# An antibody Fv against an HTH hxlR-type domain

The starting design is an antibody Fv modelled against a largely helical surface of an HTH hxlR-type domain-containing protein from Bacteroidota.

Starting design: VH: QVQLQQSGPRLVRPSQTLSLTCAISGDSLNAKIVAWSWIRQSPSRGLEWLGRTYYFLDFTNDYAVSVKSRITVNPDTSRNQFTLQLNSVTPEDTALYYCAREALHGTDTDNLVIDYWGQGTLVTVSS VL: QSALTQPASVSGSPGQSITISCTGTSSDVDDNFLVNWYQQHPDKAPKVLLYENSKRASGVSSRFSGSKSGNTASLTISGLQAEDQADYHCSSNSFDEGVVFGGGTKLTVL

Target: MGKSNFKSEPGIERQLALQDALDILRGKWKILILRSLYLYGTMRFKDLLEASKNITPKVLSNELQQLELNLLITRTVNNTKPITVSYELTNHAIETLPVIKALIEFGLKHRKKIKDN

Backbone model:
């Protein structure tokens, strides 16, 4: 029997999975960037900066780096003058869309509840 | 070029269901950044938005509070059409009905604009 | 229950400038809401003139301009022409009511 076959209990594995999802999608900007790339397709850094109102270039660069490290976007350096950089969703990022939809739906219900009180 | 072509009966009896169809050409019912809506116009109420359908993983519908209990908007991707069903109509529902496209413009994800309208269908609700 | 108030009618002579107002209530209008404007000739469907308060739709003359100050949006038509005689509608989006239209303004060109 191999020692490498030790597995987490199902409850612990689900808890760690939830933490991973939160860590990947945490912050204001990552979900907004993913939604923009879904809606408009491939976008340049300049386009994402404009679509992500009030984000700084440094913060946007950091958010994009984290999304790329987590395999949610692909970064492409284009052979243009001047050189441009483009971003697009990976296939893995498609798995985030149901999460984004659920967050929007809950947010709408929450806004209505607060407005009604 | 996006075009919206309406069809359906122009006379409906009270308590019946008003049913209209909007056929889309030059765009797809499940296109991103758009929603497909019904709007009506009468002298007493002016323009009145009734509801929309839009695609994000599946079709989602939003309805005006005033008609929410009676309205259904049905997308049909196989025919690239969407329908309005308004149940239990009264003479107050007599109006000029439009289908329309709402679209996001630019990179701003917060503002939908009605950029294409159907030709309009005057529906009279009368005995 | 239009939350957007427009004058019922306005009039002007050819060559003049006219302004049509669209005023929201304090609960439905904030600095971030956006107003769209539509022109409707008799027996025709409306068509978009302006979006996001002041941006002209494709093919719309520069005689049409828009602005917003506080809870009031304005459509200005300069160099008034006979074909400008139409109904004008403003609208905004509401996250819990969809699209809200003003009552409409009939422009008469004298």
């Amino acid at each position: 029997m191999g020692k490498s076959n030790f597995k987490s209990e199902p409850g612990i594995e689900r808890q760690l999975a939830l933490q991973d999802a939160l860590d990947i999608l945490r912050g204001k900007w990552k979900i907004l960037i993913l939604r923009s790339l879904y809606l408009y397709g491939t976008m340049r850094f300049k386009d994402l900066l404009e679509a992500s109102k009030n984000i700084t270039p440094k913060v946007l660069s950091n958010e994009l780096q984290q999304l790329e490290l987590n395999l949610l976007i692909t970064r492409t350096v284009n052979n243009t003058k001047p050189i441009t950089v483009s971003y697009e969703l990976t296939n893995h990022a498609i798995e985030t869309l149901p999460v984004i939809k659920a967050l929007i739906e809950f947010g709408l219900k929450h806004r209505k509840k607060i407005k009604d009180n | 070029q996006v075009q919206l072509q309406q069809s359906g009966p122009r006379l409906v009896r009270p308590s019946q269901t008003l049913s209209l169809t909007c056929a889309i050409s030059g765009d797809s019912l499940n296109a991103k950044i758009v929603a497909w809506s019904w709007i009506r116009q009468s002298p007493s109420r002016g323009l009145e938005w009734l509801g929309r359908t839009y695609y994000f993983l599946d079709f989602t519908n939003d309805y005006a509070v005033s008609v929410k209990s009676r309205i259904t908007v049905n997308p049909d991707t196989s025919r690239n059409q969407f329908t309005l069903q308004l149940n239990s109509v009264t003479p107050e529902d007599t109006a000029l009905y439009y289908c329309a496209r709402e679209a996001l413009h630019g990179t701003d994800t917060d503002n939908l604009v009605i950029d294409y309208w159907g030709q309009g269908t005057l529906v009279t609700v009368s005995s | 229950q239009s939350a957007l108030t427009q004058p019922a009618s306005v009039s002007g002579s050819p060559g003049q400038s006219i302004t049509i107002s669209c005023t929201g209530t304090s609960s439905d209008v904030d600095d971030n809401f956006l107003v769209n404007w539509y022109q409707q000739h008799p027996d025709k469907a409306p068509k978009v003139l302006l979006y996001e308060n002041s941006k002209r739709a494709s093919g719309v003359s520069s005689r049409f301009s828009g602005s917003k100050s506080g809870n009031t949006a304005s459509l200005t038509i300069s160099g008034l022409q006979a074909e400008d005689q139409a109904d004008y509608h403003c609208s905004s989006n509401s996250f819990d009511e969809g699209v809200v239209f003003g009552g409409g303004t009939k422009l008469t060109v004298l």

Binder residues are marked VH or VL and numbered sequentially along each chain. CDR-H1 rests on target Tyr38, Leu39 and Tyr40, while CDR-H2 covers target Tyr38, Leu97, Pro98 and Lys101. CDR-H3 meets target Arg35, Leu39, Tyr40 and Ala51, and CDR-L3 reaches target Arg111 and Lys115.

Every structure, gain, loss and unchanged result here is computed, not measured.

## 1. VH Thr107→Arg

Q: In CDR-H3, VH Thr107 rests against target Ala51. What does arginine do here?

A: The modelled interface deteriorates relative to the start. No reliable pose emerges, but a long, charged side chain may fit poorly so close to the helix.

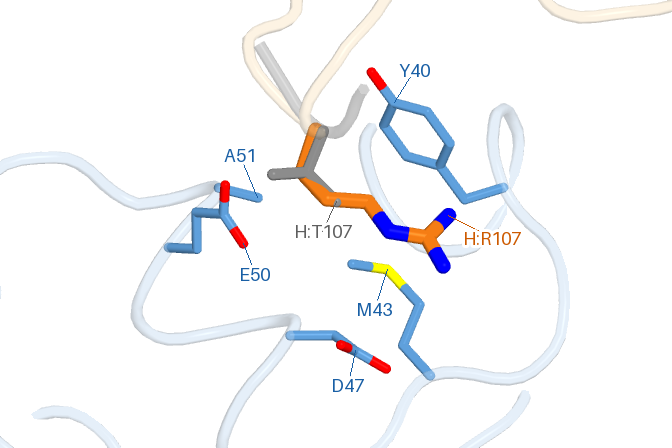
VH Thr107→Arg, with the old side chain gray, the new one orange, and target Tyr40, Met43, Asp47, Glu50 and Ala51 blue. Each close-up shows one of several predicted models, with close polar atoms joined by dashes; the description keeps to bonds found in a majority of the models.

## 2. VH Thr109→Ser

Q: VH Thr109, also in CDR-H3, hydrogen-bonds to target Arg35 and touches Leu39 and Tyr40. How does serine compare?

A: It is predicted to diminish binding. Its contacts are uncertain, but serine keeps the hydroxyl and lacks the methyl group, which may help with packing or loop shape.

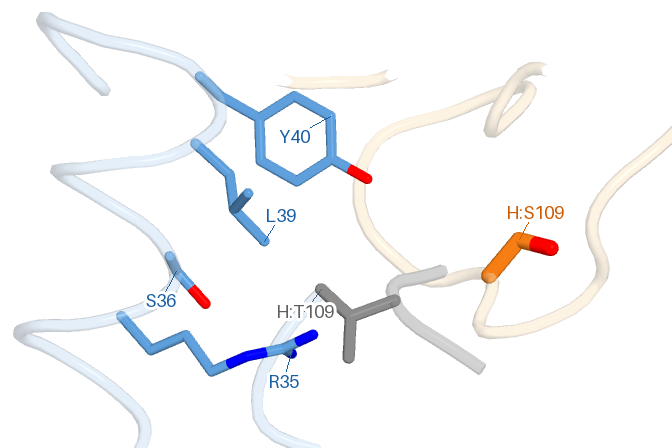
VH Thr109→Ser, overlaid on the earlier pose, with target Arg35, Leu39 and Tyr40.

## 3. VH Phe56→Arg

Q: VH Phe56 in CDR-H2 lies against target Tyr38, Leu97 and Lys101. What if it becomes arginine?

A: The modelled interface deteriorates sharply, and the variant cannot be placed with confidence. Arginine probably sacrifices the ring's nonpolar packing while bringing positive charge near target Lys101.

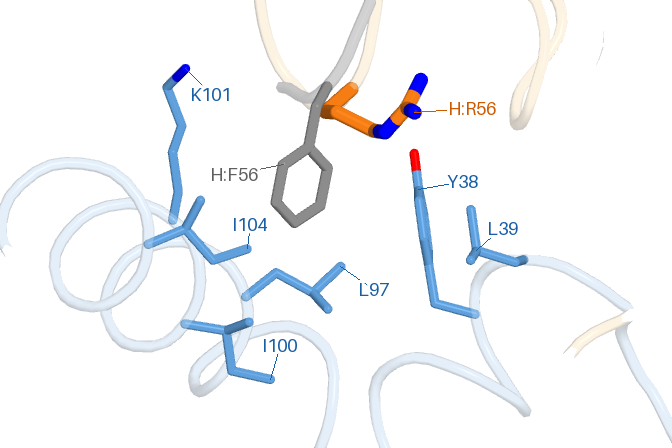
VH Phe56→Arg, overlaid on the earlier pose, with target Tyr38, Leu97 and Lys101.

## 4. VH Leu57→Ala

Q: Next door, VH Leu57 contacts target Leu97, Pro98 and Lys101. What follows from shortening it to alanine?

A: The mutation is predicted to impair binding severely. There is no dependable structure, but a lone methyl group probably cannot cover this largely nonpolar patch.

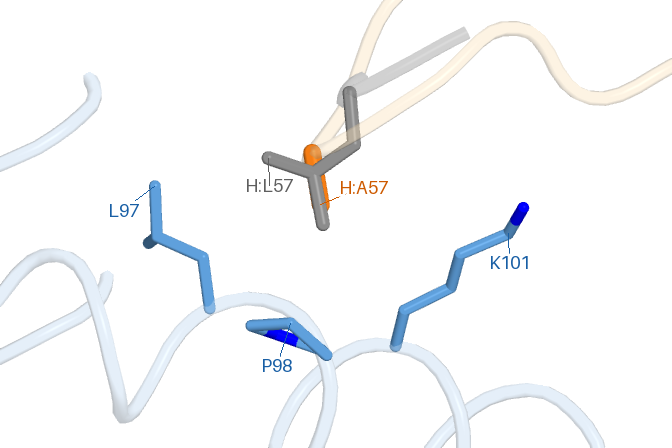
VH Leu57→Ala beside target Leu97, Pro98 and Lys101.

## 5. VH Thr109→Asp

Q: Suppose aspartate replaces VH Thr109, with its hydrogen bond to target Arg35 and its packing against Leu39 and Tyr40. What happens?

A: The modelled interface deteriorates, leaving the start as the best design so far. Aspartate could in principle pair with arginine, but no trustworthy pose shows this. Like serine, it lacks threonine's methyl group, and its charge may suit the nonpolar neighbours poorly.

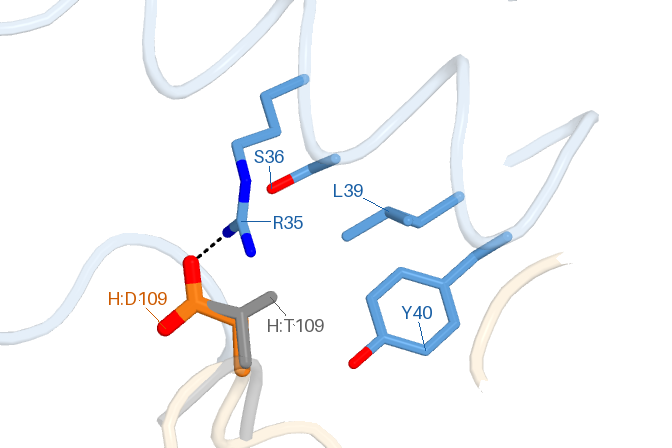
VH Thr109→Asp beside target Arg35, Ser36, Leu39 and Tyr40.

## 6. VH Ile33→Arg

Q: VH Ile33 in CDR-H1 leans on target Leu39 and Tyr40. How does arginine fare?

A: It is predicted to boost binding and is carried forward. VH Arg33 keeps both contacts and adds a hydrogen bond to the backbone of target Leu39. Its slender stem probably preserves the packing while its polar tip supplies the bond. Meanwhile, target Tyr40 gains contact with VH Thr107 and loses it with VH Thr109.

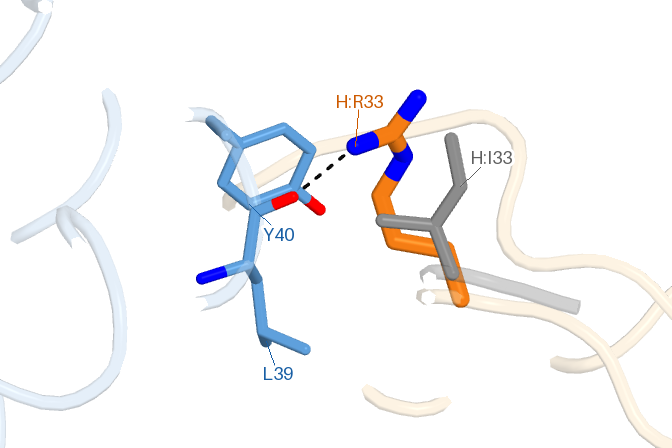
VH Ile33→Arg beside target Leu39 and Tyr40.

## 7. VH Leu57→Asp

Q: VH Leu57 still covers target Leu97, Pro98 and Lys101. What does aspartate make of these neighbours?

A: Against the best design so far, the modelled interface deteriorates greatly, and the new contacts are unresolved. Together with the alanine variant, this suggests a need for nonpolar bulk, even with a lysine nearby.

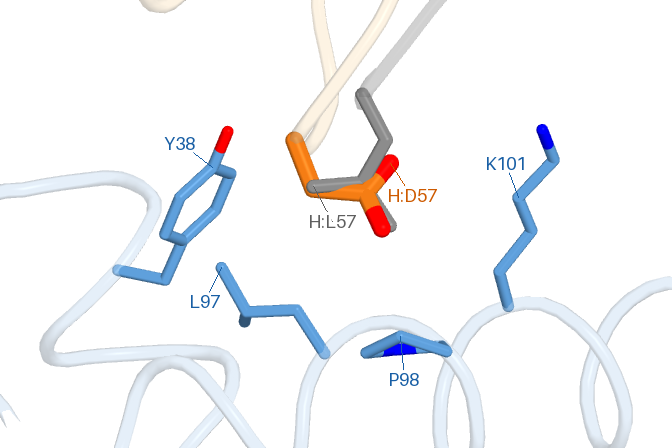
VH Leu57→Asp beside target Tyr38, Leu97, Pro98 and Lys101.

## 8. VH Phe56→Lys

Q: The ring of VH Phe56 now touches target Ile100 as well as Tyr38, Leu97 and Lys101. What happens with lysine?

A: Lysine is predicted to diminish binding greatly. Its placement is uncertain but, as with arginine, a flexible cation seems a poor substitute for a flat, nonpolar ring.

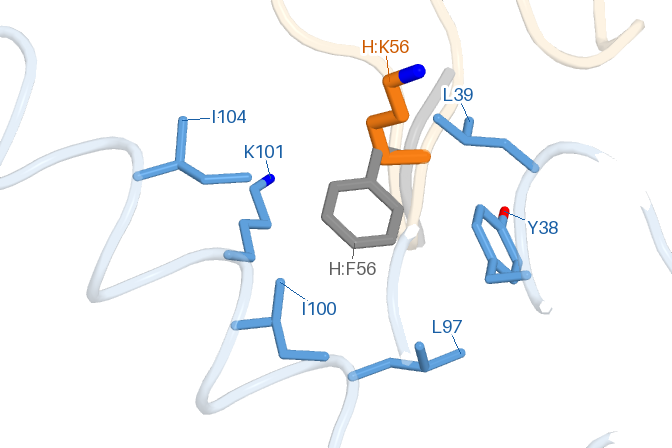
VH Phe56→Lys, overlaid on the earlier pose, with target Tyr38, Leu97, Ile100 and Lys101.

## 9. VH Arg33→Trp

Q: VH Arg33 lies along target Leu39 and Tyr40 and bonds to the leucine's backbone. How does tryptophan compare?

A: The modelled interface deteriorates markedly, with no reliable pose. The broad, rigid ring may be too bulky for a site that accommodates isoleucine and arginine.

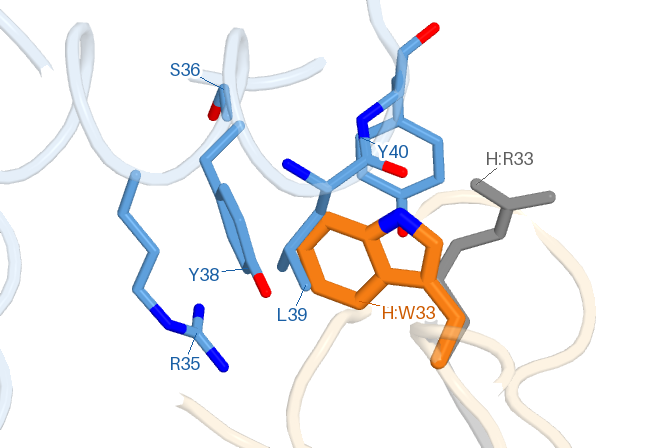
VH Arg33→Trp, overlaid on the earlier pose, with target Arg35, Leu39 and Tyr40.

## 10. VH Lys32→Trp

Q: VH Lys32 in CDR-H1 touches target Tyr38 and hydrogen-bonds to its backbone. What would tryptophan do?

A: It is predicted to impair binding heavily. The geometry is unsettled, but tryptophan may lose the hydrogen bond or crowd the target's backbone.

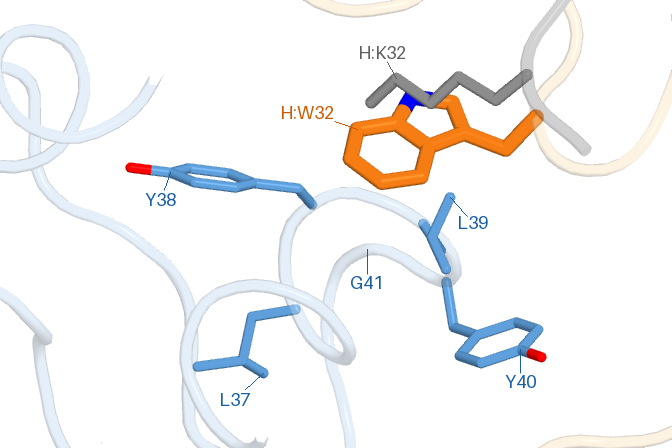
VH Lys32→Trp beside target Leu37, Tyr38, Leu39, Tyr40 and Gly41.

## 11. VH Asp58→Gln

Q: VH Asp58 in CDR-H2 forms a salt bridge with target Lys101. What is the effect of glutamine?

A: The modelled interface deteriorates steeply. No pose can be trusted, but glutamine is neutral and longer, so losing the charge pair is a likely cause.

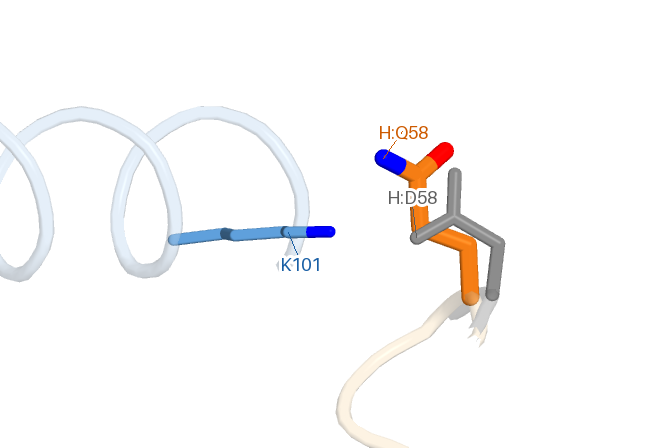
VH Asp58→Gln, overlaid on the earlier pose, with target Lys101.

## 12. VH Thr107→Val

Q: VH Thr107 now touches target Tyr40 and Ala51. What if valine replaces it, exchanging a hydroxyl for a methyl group?

A: The modelled interface improves, making this the best design so far. VH Val107 contacts target Met43, Glu50 and Ala51. In addition, VH Asp108 gains a salt bridge with target Lys53, and VH Thr109 gains packing against target Leu39. The benefit may come from compact nonpolar packing, a resettled loop, or both.

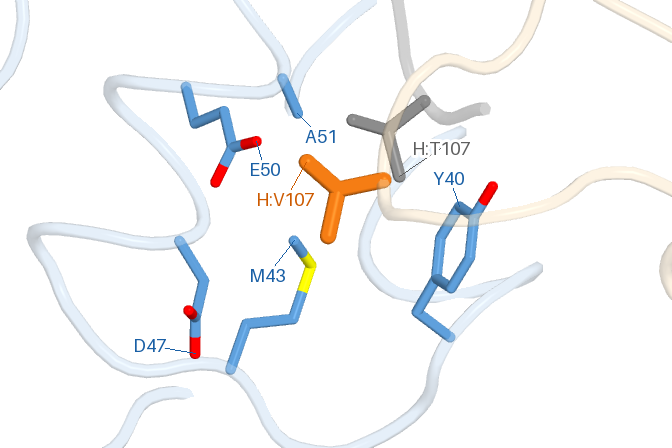
VH Thr107→Val beside target Tyr40, Met43, Glu50 and Ala51.

## 13. VH Asp108→Ser

Q: VH Asp108 in CDR-H3 pairs with target Lys53, and its backbone hydrogen-bonds to target Tyr40. How does serine fare?

A: The mutation is predicted to improve binding and is kept. The backbone bond survives, while the salt bridge disappears. Elsewhere, VL Phe95 and VL Asp96 gain contact with target Lys112, the aspartate forming a salt bridge. Local contacts do not explain the gain; perhaps serine lets the Fv settle differently.

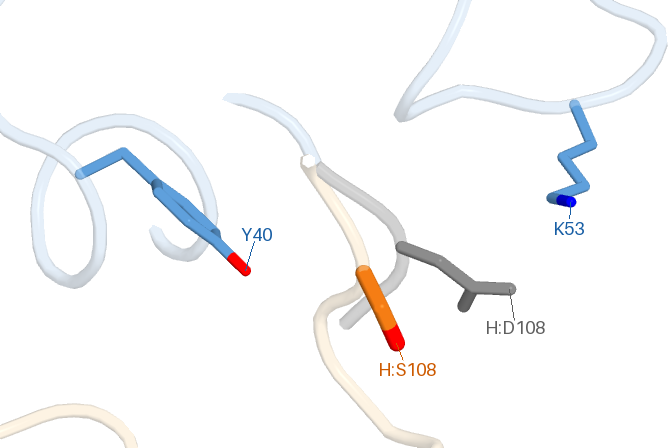
VH Asp108→Ser beside target Tyr40 and Lys53.

## 14. VH Val107→Thr

Q: VH Val107 sits against target Met43, Glu50 and Ala51. With VH Ser108 in place, what does a return to threonine do?

A: Predicted binding is essentially unchanged, and valine stays. Threonine contacts target Met43, Asp47 and Ala51. A small, branched shape seems to matter most, and valine's earlier advantage may depend on the neighbouring residue.

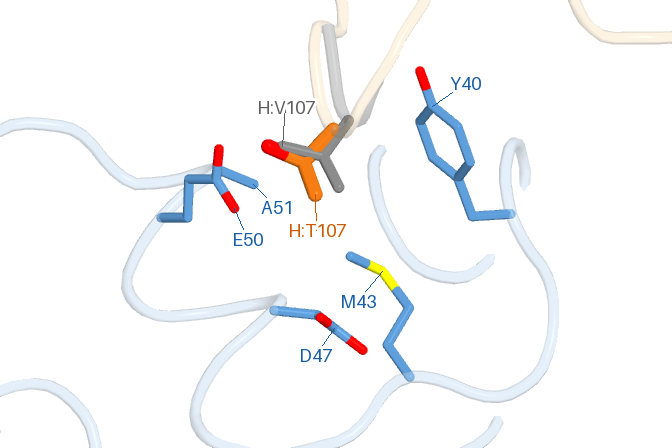
VH Val107→Thr beside target Met43, Asp47, Glu50 and Ala51.

## 15. VH Phe56→Ile

Q: VH Phe56 nestles among target Tyr38, Leu97, Ile100 and Lys101, and its backbone bonds to that lysine. What about isoleucine?

A: Isoleucine is predicted to diminish binding drastically, and its contacts cannot be assigned. Since arginine and lysine also fall short, the site probably needs the ring's size and flatness as well as its nonpolar character.

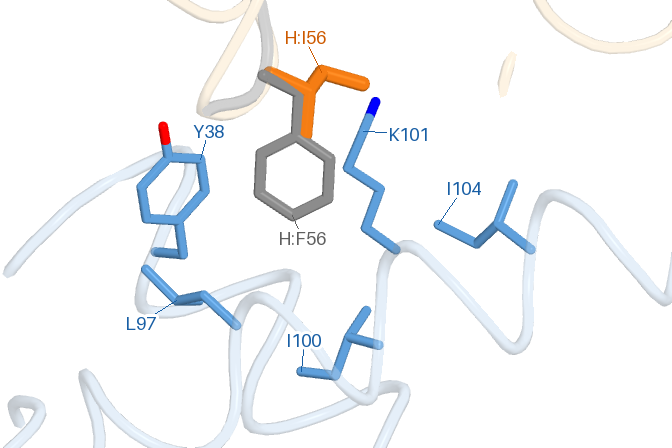
VH Phe56→Ile, overlaid on the earlier pose, with target Tyr38, Leu97, Ile100 and Lys101.

## What the predictions favor

The best design overall carries VH Ile33→Arg, VH Thr107→Val and VH Asp108→Ser. Its interface is modelled with confidence and ranks far above that of the start.

Final design: VH: QVQLQQSGPRLVRPSQTLSLTCAISGDSLNAKRVAWSWIRQSPSRGLEWLGRTYYFLDFTNDYAVSVKSRITVNPDTSRNQFTLQLNSVTPEDTALYYCAREALHGVSTDNLVIDYWGQGTLVTVSS VL: QSALTQPASVSGSPGQSITISCTGTSSDVDDNFLVNWYQQHPDKAPKVLLYENSKRASGVSSRFSGSKSGNTASLTISGLQAEDQADYHCSSNSFDEGVVFGGGTKLTVL

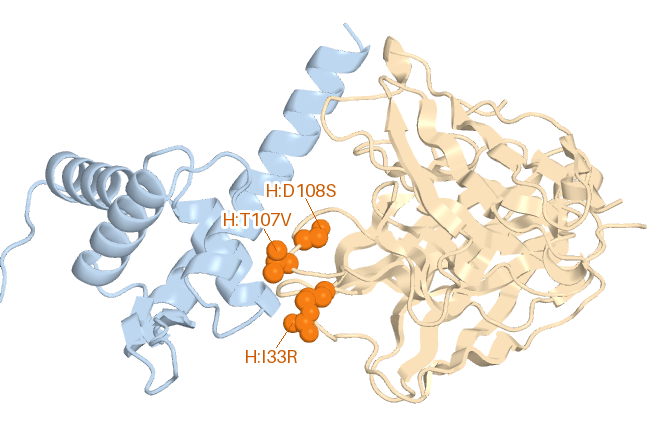
The final complex, with the target pale blue, the binder pale orange and side chains that differ from the start as orange spheres.

Around target Leu97 and Lys101, the predictions favor an aromatic ring at VH 56, nonpolar bulk at VH 57 and a negative charge at VH 58. Along target Tyr38 to Tyr40, they favor VH Lys32 and VH Arg33, long side chains that both pack and hydrogen-bond to the target's backbone.

In CDR-H3 they prefer compact residues: valine or threonine at VH 107, serine at VH 108 and threonine at VH 109. VL Asp30, VL Phe95 and VL Asp96 meet the target's basic patch of Arg111, Lys112 and Lys115, although no variant tests them.

The largest predicted penalties come from removing the ring, bulk or charge in CDR-H2, or placing tryptophan at VH 32 or VH 33. Arginine at VH 107 and serine or aspartate at VH 109 are also disfavored, though less strongly.